Nanobody design against a Nostocales tetratricopeptide TPR_2 repeat protein

Target sequence: MIKYEQGDKETAIKQWQKAMKIDNKSAEPILALAVALYTKGEQQQAYQLAETALKLDKNFADTNFLKKNLWGDKIIADTQKLLSTPKMKTLLSQLR

Starting nanobody, numbered sequentially along the chain: EVQLVESGGGLVQAGGSLRLSCVASGINANLDTMAWYRQPPGNERDWVATIVGITTVYADSVKGRFTVSRDNAKNTLYLQMNSLEPEDTATYYCWDIDKEIWGQGTLVTVSS

Co-folded model of the target and the binder:
Amino acid sequence: MIKYEQGDKETAIKQWQKAMKIDNKSAEPILALAVALYTKGEQQQAYQLAETALKLDKNFADTNFLKKNLWGDKIIADTQKLLSTPKMKTLLSQLR
Amino acid sequence: EVQLVESGGGLVQAGGSLRLSCVASGINANLDTMAWYRQPPGNERDWVATIVGITTVYADSVKGRFTVSRDNAKNTLYLQMNSLEPEDTATYYCWDIDKEIWGQGTLVTVSS
């Protein structure tokens, strides 16, 4: 998260890749990667990854939950942008 | 420096199958977060599939037909393509998401 807040998205992605090697079913690094890819214009890829992450743990769609998991303000704002898209709103309405 | 080399492309008839390989080499090469893209003739690149750890996601146009996998012992990423259609004709690239490194590509031509 710190590298993302400093604008170094490439280093942040590498650190999340390491976390996924240790825990390959964690929703947190998958959602963080989806958000980073969304900001780089990889929308379809980001939607699919975000859907997968939220199916693993829907709590990551909640801003307060992200704050409790020490997500920084910049990545939270970018997450809100991704989840507010029509595509993600439809996907989220299908998760219960 | 990490380098990616695709292979396995060729001419195949519609309905056929083909398996592409992407070999990663270099110090610290790994395949944990990788994607396949394709560039049809005269068009921009399109996302095909992504693998992150054990999680795979696919573009809607290839779901059920294409499967991405990896063999870490060989530093090789695979794309198994089944039920190929002429619309799948493209140069296929593997892409390392964090390093933003592309391979040179391998041409797949699907004839009707």

All structures and outcomes here come from computed predictions, and no affinity has been measured.

Trial 1. T50S/I97S leaves the prediction about level, and the starting design remains the current lead. In CDR2, S50 keeps the hydrogen bond to target Q45 but loses threonine's packing against it. In CDR3, I97 only grazes target L33, L37 and Q45, whereas S97 hydrogen-bonds to target Q17. The pose shifts and binder T33 and Y37 lose hydrogen bonds, so the new contacts may simply offset the old.

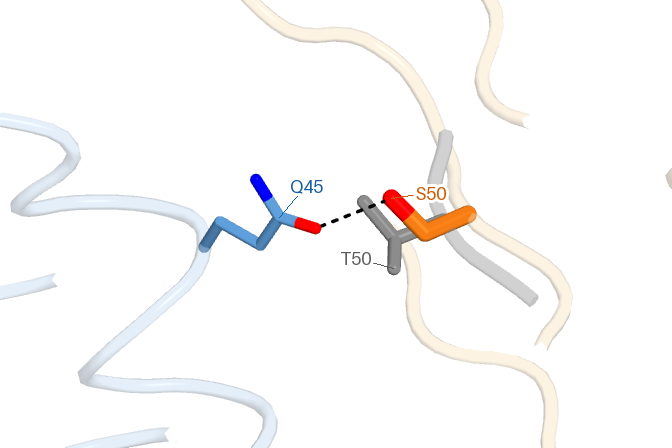
T50S beside target Q45, with the old side chain gray, the new one orange and target residues blue. These views use one predicted model apiece and draw its polar contacts as dashes; only those that persist from model to model count as bonds in the text.

Trial 2. D32L/W95L brings a large predicted loss and is dropped. D32 in CDR1 forms a salt bridge with target K21, which leucine cannot do, while W95 in CDR3 only brushes target L37. The variant has no reliable placement on the target, so neither mutation can be singled out.

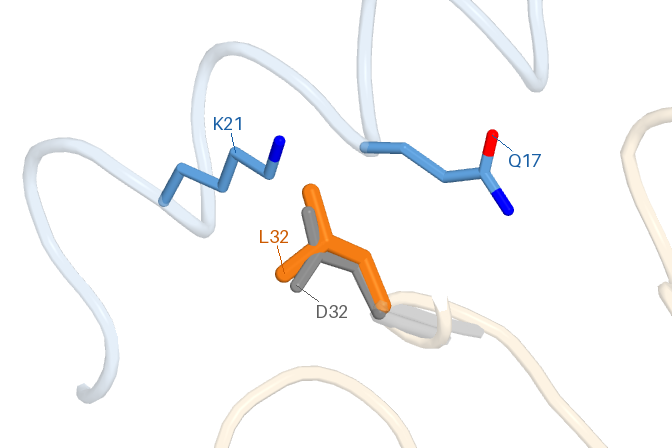
D32L near target Q17 and K21, with the variant laid onto the earlier pose.

Trial 3. T55N/E100R comes out far behind in the prediction and is set aside. T55 in CDR2 rests against target I30 and T52, and E100 in CDR3 pairs with target K40. Asparagine offers less nonpolar surface, and arginine would bring a positive charge toward that lysine. Either could matter, but the binding mode is too uncertain to tell.

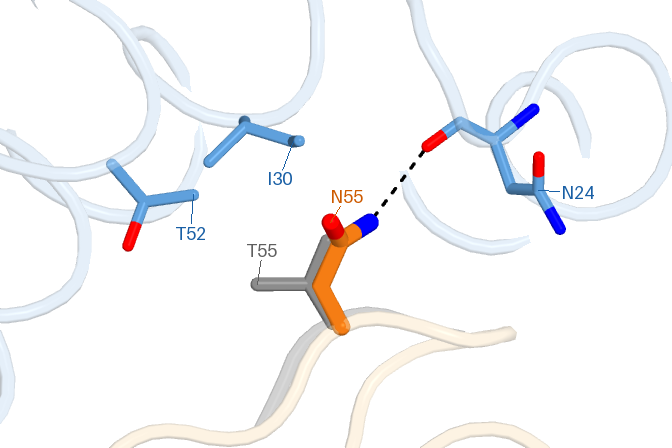
T55N with target N24, I30 and T52.

Trial 4. V52L/W95Y gives a large predicted loss, leaving the current lead unchanged. V52 in CDR2 sits against the hydrophobic target residues M20 and L33, where the longer leucine may fit poorly. Tyrosine also replaces the tryptophan at the edge of target L37, and no dependable pose emerges to separate the effects.

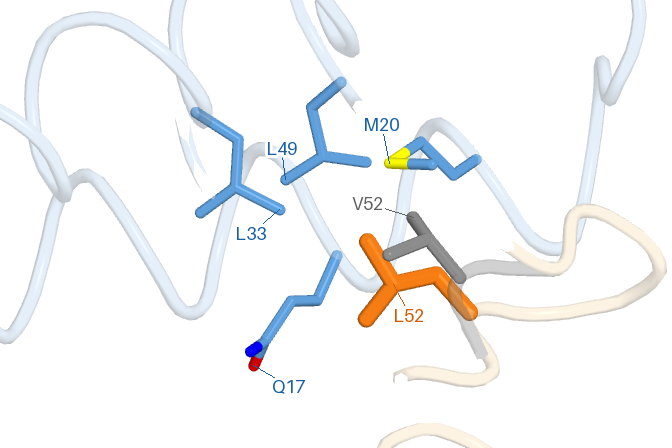
V52L among target Q17, M20, L33 and L49.

Trial 5. I54R/T55E, both in CDR2, yields a predicted gain and becomes the current lead. I54 lies against target N24 and K25, whereas R54 only skims N24. E55 retains threonine's contacts with target I30 and T52, plausibly through its methylene groups. Exchanging an isoleucine for a charged residue may suit this polar patch, but the contacts do not explain the gain.

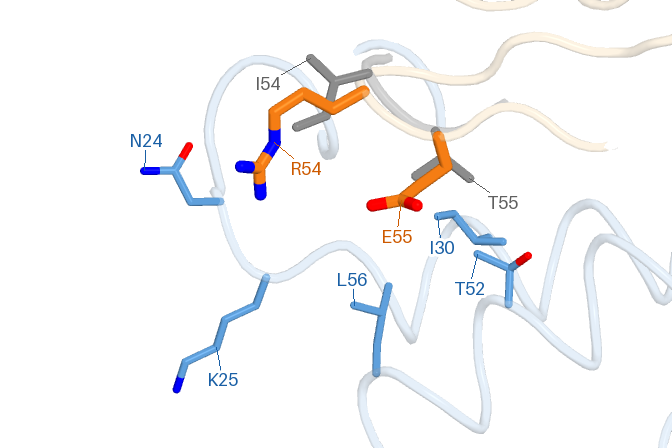
I54R and T55E with target N24, K25, I30, T52 and L56.

Trial 6. E55T/T56P falls behind in the prediction and is not kept. The restored T55 leaves target I30 and makes only glancing contact with target N24 and T52. Binder position 56 has no persistent target contact as either residue. The weaker packing could reflect threonine's shorter reach or a proline constraint on the CDR2 backbone.

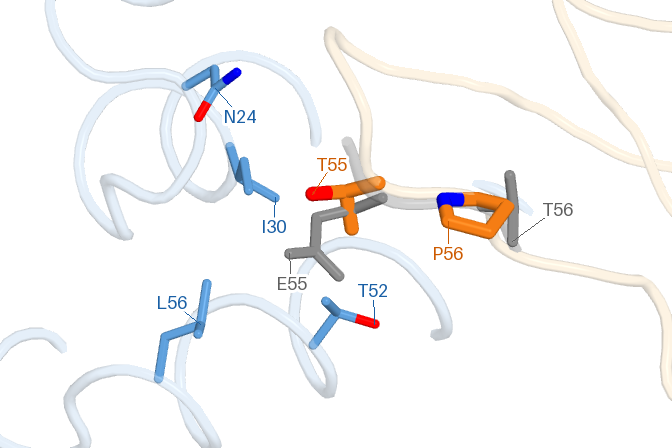
E55T and T56P with target N24, I30, T52 and L56.

Trial 7. T33V/D98L comes out ahead in the prediction and is carried forward. In CDR1, T33 contacts target Q17, while V33 lightly meets target M20 and L33. In CDR3, D98 lies against target K14 and Q17, while L98 settles against I13, W16 and Q17. Both mutations present nonpolar side chains to hydrophobic helical surface, a likely source of the gain, which comes even though binder D32 loses its salt bridge to target K21.

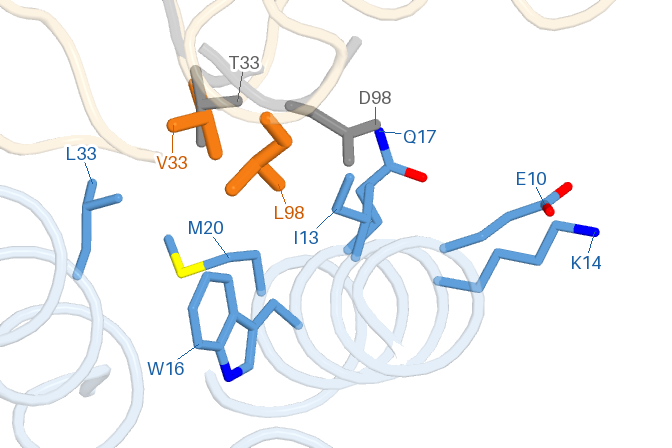
T33V and D98L with target I13, K14, W16, Q17, M20 and L33.

Trial 8. T56K/W95Q produces a predicted gain and takes over as the current lead. Binder position 56 stays clear of the target, and Q95 gives up tryptophan's faint contact with target L37. Elsewhere, binder R54 gains a salt bridge to target D23. The benefit may be indirect, through loop positioning, and cannot be assigned to either mutation alone.

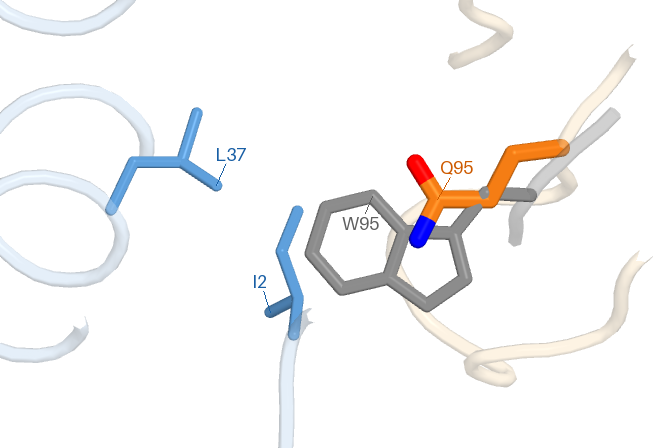
W95Q with target I2 and L37.

Trial 9. L98H/E100F, both in CDR3, suffers a large predicted loss and is discarded. Histidine is more polar than the leucine lying against target I13 and W16, and phenylalanine cannot reproduce the salt bridge to target K40. The prediction settles on no clear pose, leaving the contribution of each change open.

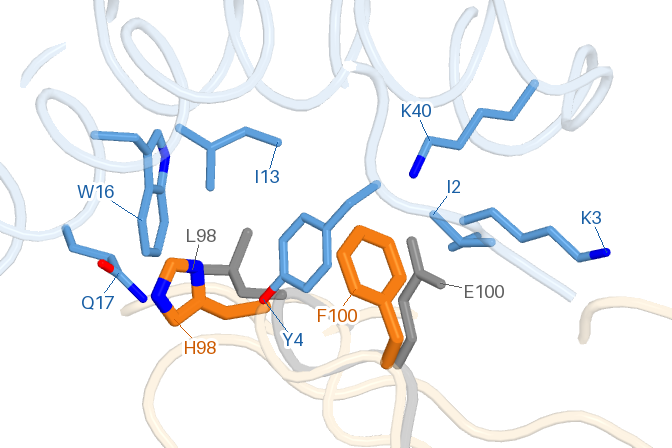
L98H and E100F near target I13, W16, Q17 and K40, with the variant laid onto the earlier pose.

Trial 10. E55L/I97F lands far behind in the prediction, so the current lead stands. Binder E55 spans target I30, T52 and L56, but L55 keeps only I30. F97 makes firmer contact with target L37 than isoleucine does. The pose shifts, restoring the salt bridge from binder D32 to target K21 but costing CDR2 its contacts from T50 to target L49, V52 to I30 and R54 to D23. Added hydrophobicity seems to help little when CDR2 is displaced.

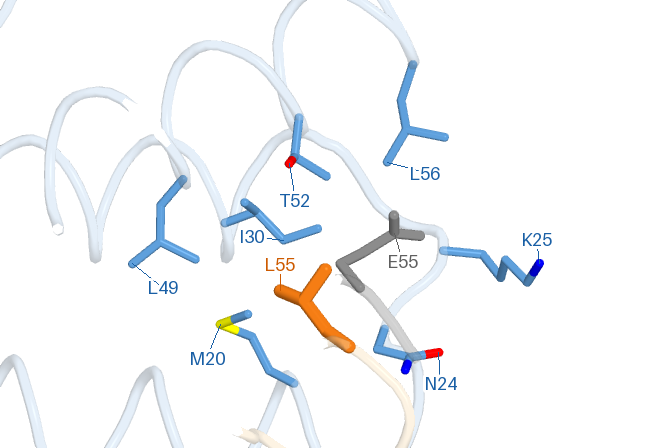
E55L with target I30, T52, L56 and neighboring residues.

Trial 11. A35P/E100D results in a large predicted loss and is dropped. Position 35 in CDR1 only grazes target Q45 as either residue, and the shorter D100 loses the salt bridge to target K40. Despite new contacts elsewhere, CDR2 again loses those from T50 to target L49, V52 to I30 and R54 to D23. Proline removes a backbone hydrogen-bond donor and may distort the strand beside CDR2.

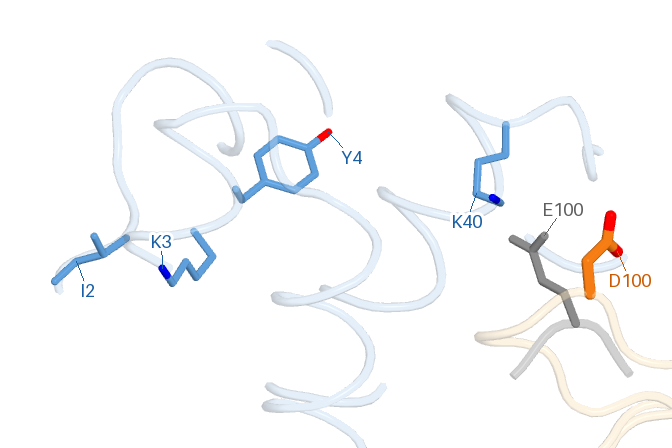
E100D with target I2, K3, Y4 and K40.

Trial 12. With V57Q/K99D the predicted loss is large, and the current lead is retained. V57 in CDR2 nestles against target Q48 and L49, a spot that may suit a compact nonpolar residue better than glutamine. K99 in CDR3 has no lasting target contact, though reversing its charge could affect the loop. No trustworthy pose is available to test either idea.

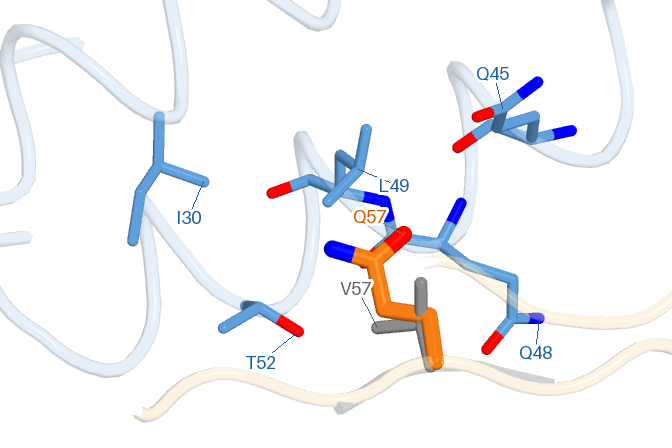
V57Q near target Q48, L49 and T52, with the variant laid onto the earlier pose.

Trial 13. N28G/E100D is roughly even with the current lead in the prediction and is not adopted. Position 28 in CDR1 stays away from the target, and D100 trades the salt bridge to target K40 for a slight touch on target K9. That bridge therefore looks dispensable, which points to A35P as the likelier cause of the loss in trial 11.

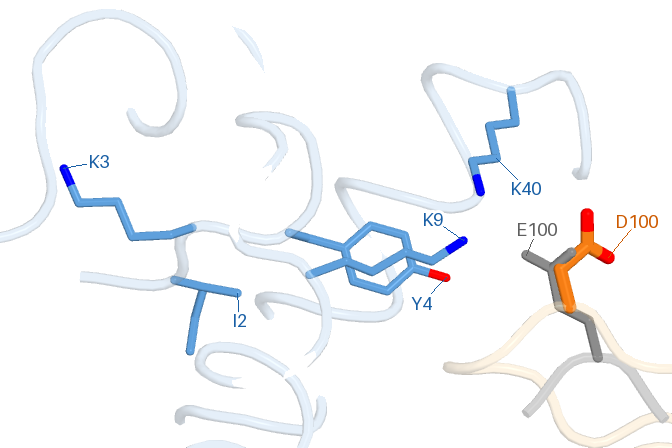
E100D with target K9, K40 and nearby residues.

Trial 14. D32R/T50N trails far behind in the prediction and is set aside. Binder D32 has no stable target contact in the current lead, whereas T50 hydrogen-bonds to target Q45 and leans on L49. Asparagine changes the reach of that polar group, and R32 might be repelled by target K21. Both explanations are tentative because the variant cannot be placed reliably.

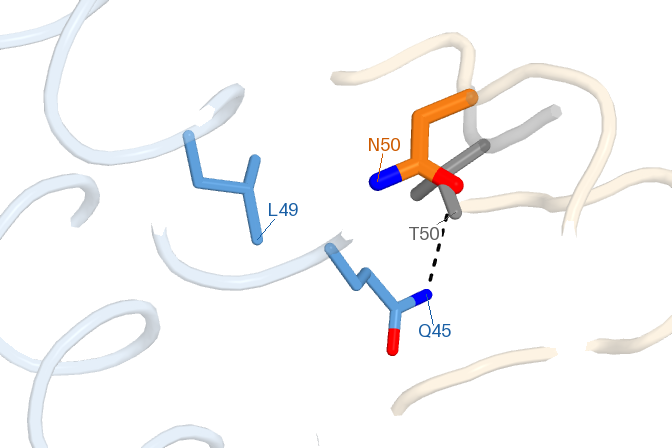
T50N with target Q45 and L49.

Trial 15. A29F/E55T shows a predicted loss and is not carried forward. Position 29 in CDR1 does not engage the target before or after. T55 holds target I30 and T52 but no longer reaches L56, while binder V52 loses target I30 and R54 loses D23. Together with trial 6, this suggests that glutamate supports CDR2 better than threonine, although each reversion has a companion mutation.

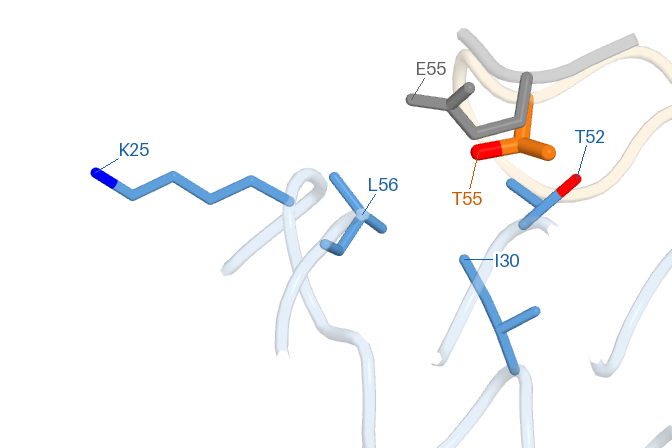
E55T with target K25, I30, T52 and L56.

Trial 16. G53Y/E100M ends far behind in the prediction, and the current lead holds. G53 in CDR2 just brushes target M20, while Y53 lies against target Q17, M20 and K21. Binder position 100 moves from target K40 to Q44 and Q45. These contacts belong to a different pose, perhaps because the original arrangement has no room for tyrosine.

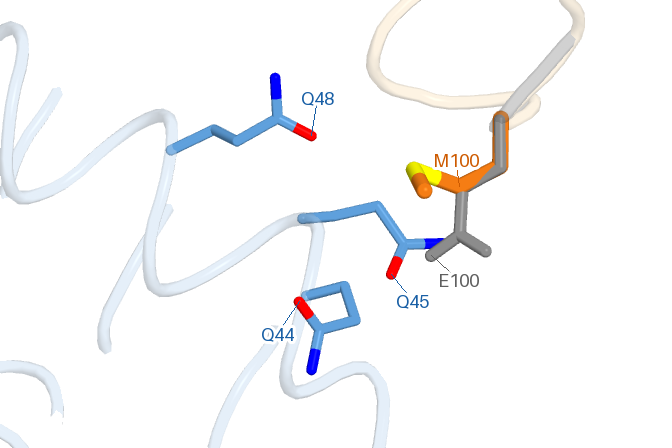
E100M with target Q44, Q45 and Q48, with the old binder laid onto the new pose.

Trial 17. T50F/L98V incurs a large predicted loss and is discarded. Phenylalanine adds bulk in CDR2 and removes the hydroxyl that bonds to target Q45. In CDR3, valine may be too short to cover target I13 and W16 as leucine does. With no convincing pose, the cause remains unresolved.

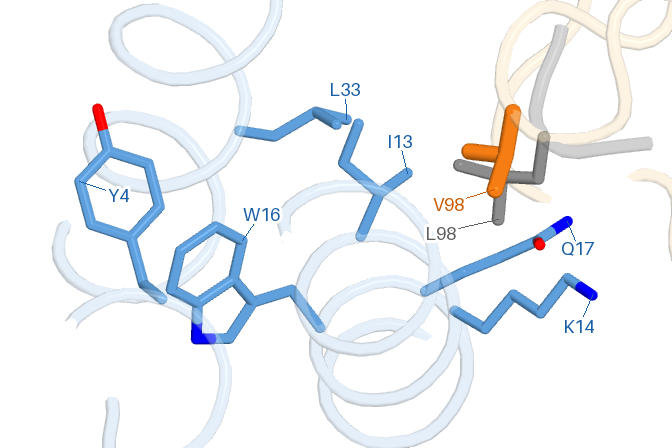
L98V with target I13, W16, Q17 and surrounding residues.

The best design overall is the one from trial 8, carrying T33V/I54R/T55E/T56K/W95Q/D98L. It comes out far ahead of the start in the prediction, and its interface is modelled with confidence.

Final nanobody: EVQLVESGGGLVQAGGSLRLSCVASGINANLDVMAWYRQPPGNERDWVATIVGREKVYADSVKGRFTVSRDNAKNTLYLQMNSLEPEDTATYYCQDILKEIWGQGTLVTVSS

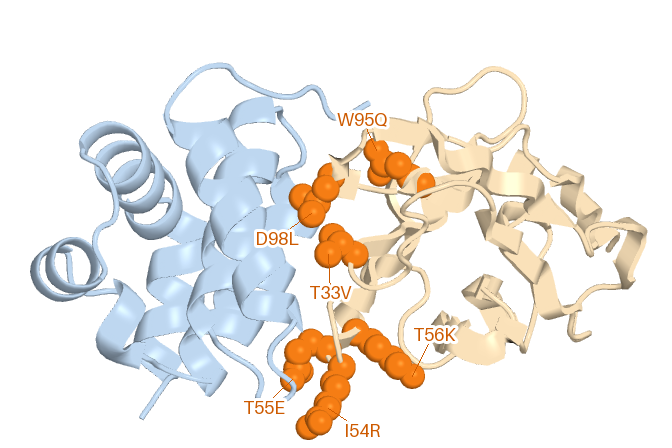
The final complex, with the target pale blue, the binder pale orange and side chains that differ from the start as orange spheres.

The predictions favor modestly sized nonpolar side chains against this target's helices. Binder V33 and L98 meet target W16, with L98 also covering I13. Binder V52 sits against target W16, M20 and I30, and V57 against Q48 and L49. Binder position 55 appears to suit glutamate, which reaches across target I30, T52 and L56.

Polar contacts surround this packing. Position 50 seems to want a small hydroxyl-bearing residue for target Q45, and binder R54 supplies a positive charge for target D23. From the framework, Y37 hydrogen-bonds to target E42 and Q45, K63 bonds to Q48, and W47 lies across Q44, Q45 and Q48, though none of these binder positions is varied. At binder position 100 either acidic residue is tolerated, and the salt bridges to target K21 and K40 both appear optional.

The predictions disfavor variants with proline at binder position 35, larger residues at 50, 52 or 53, glutamine at 57, a replacement for E55 or L98, or a nonacidic residue at 100. Since every trial pairs two mutations, these cautions are inferences about individual positions. New contacts that come at the expense of CDR2's fit generally accompany a predicted loss.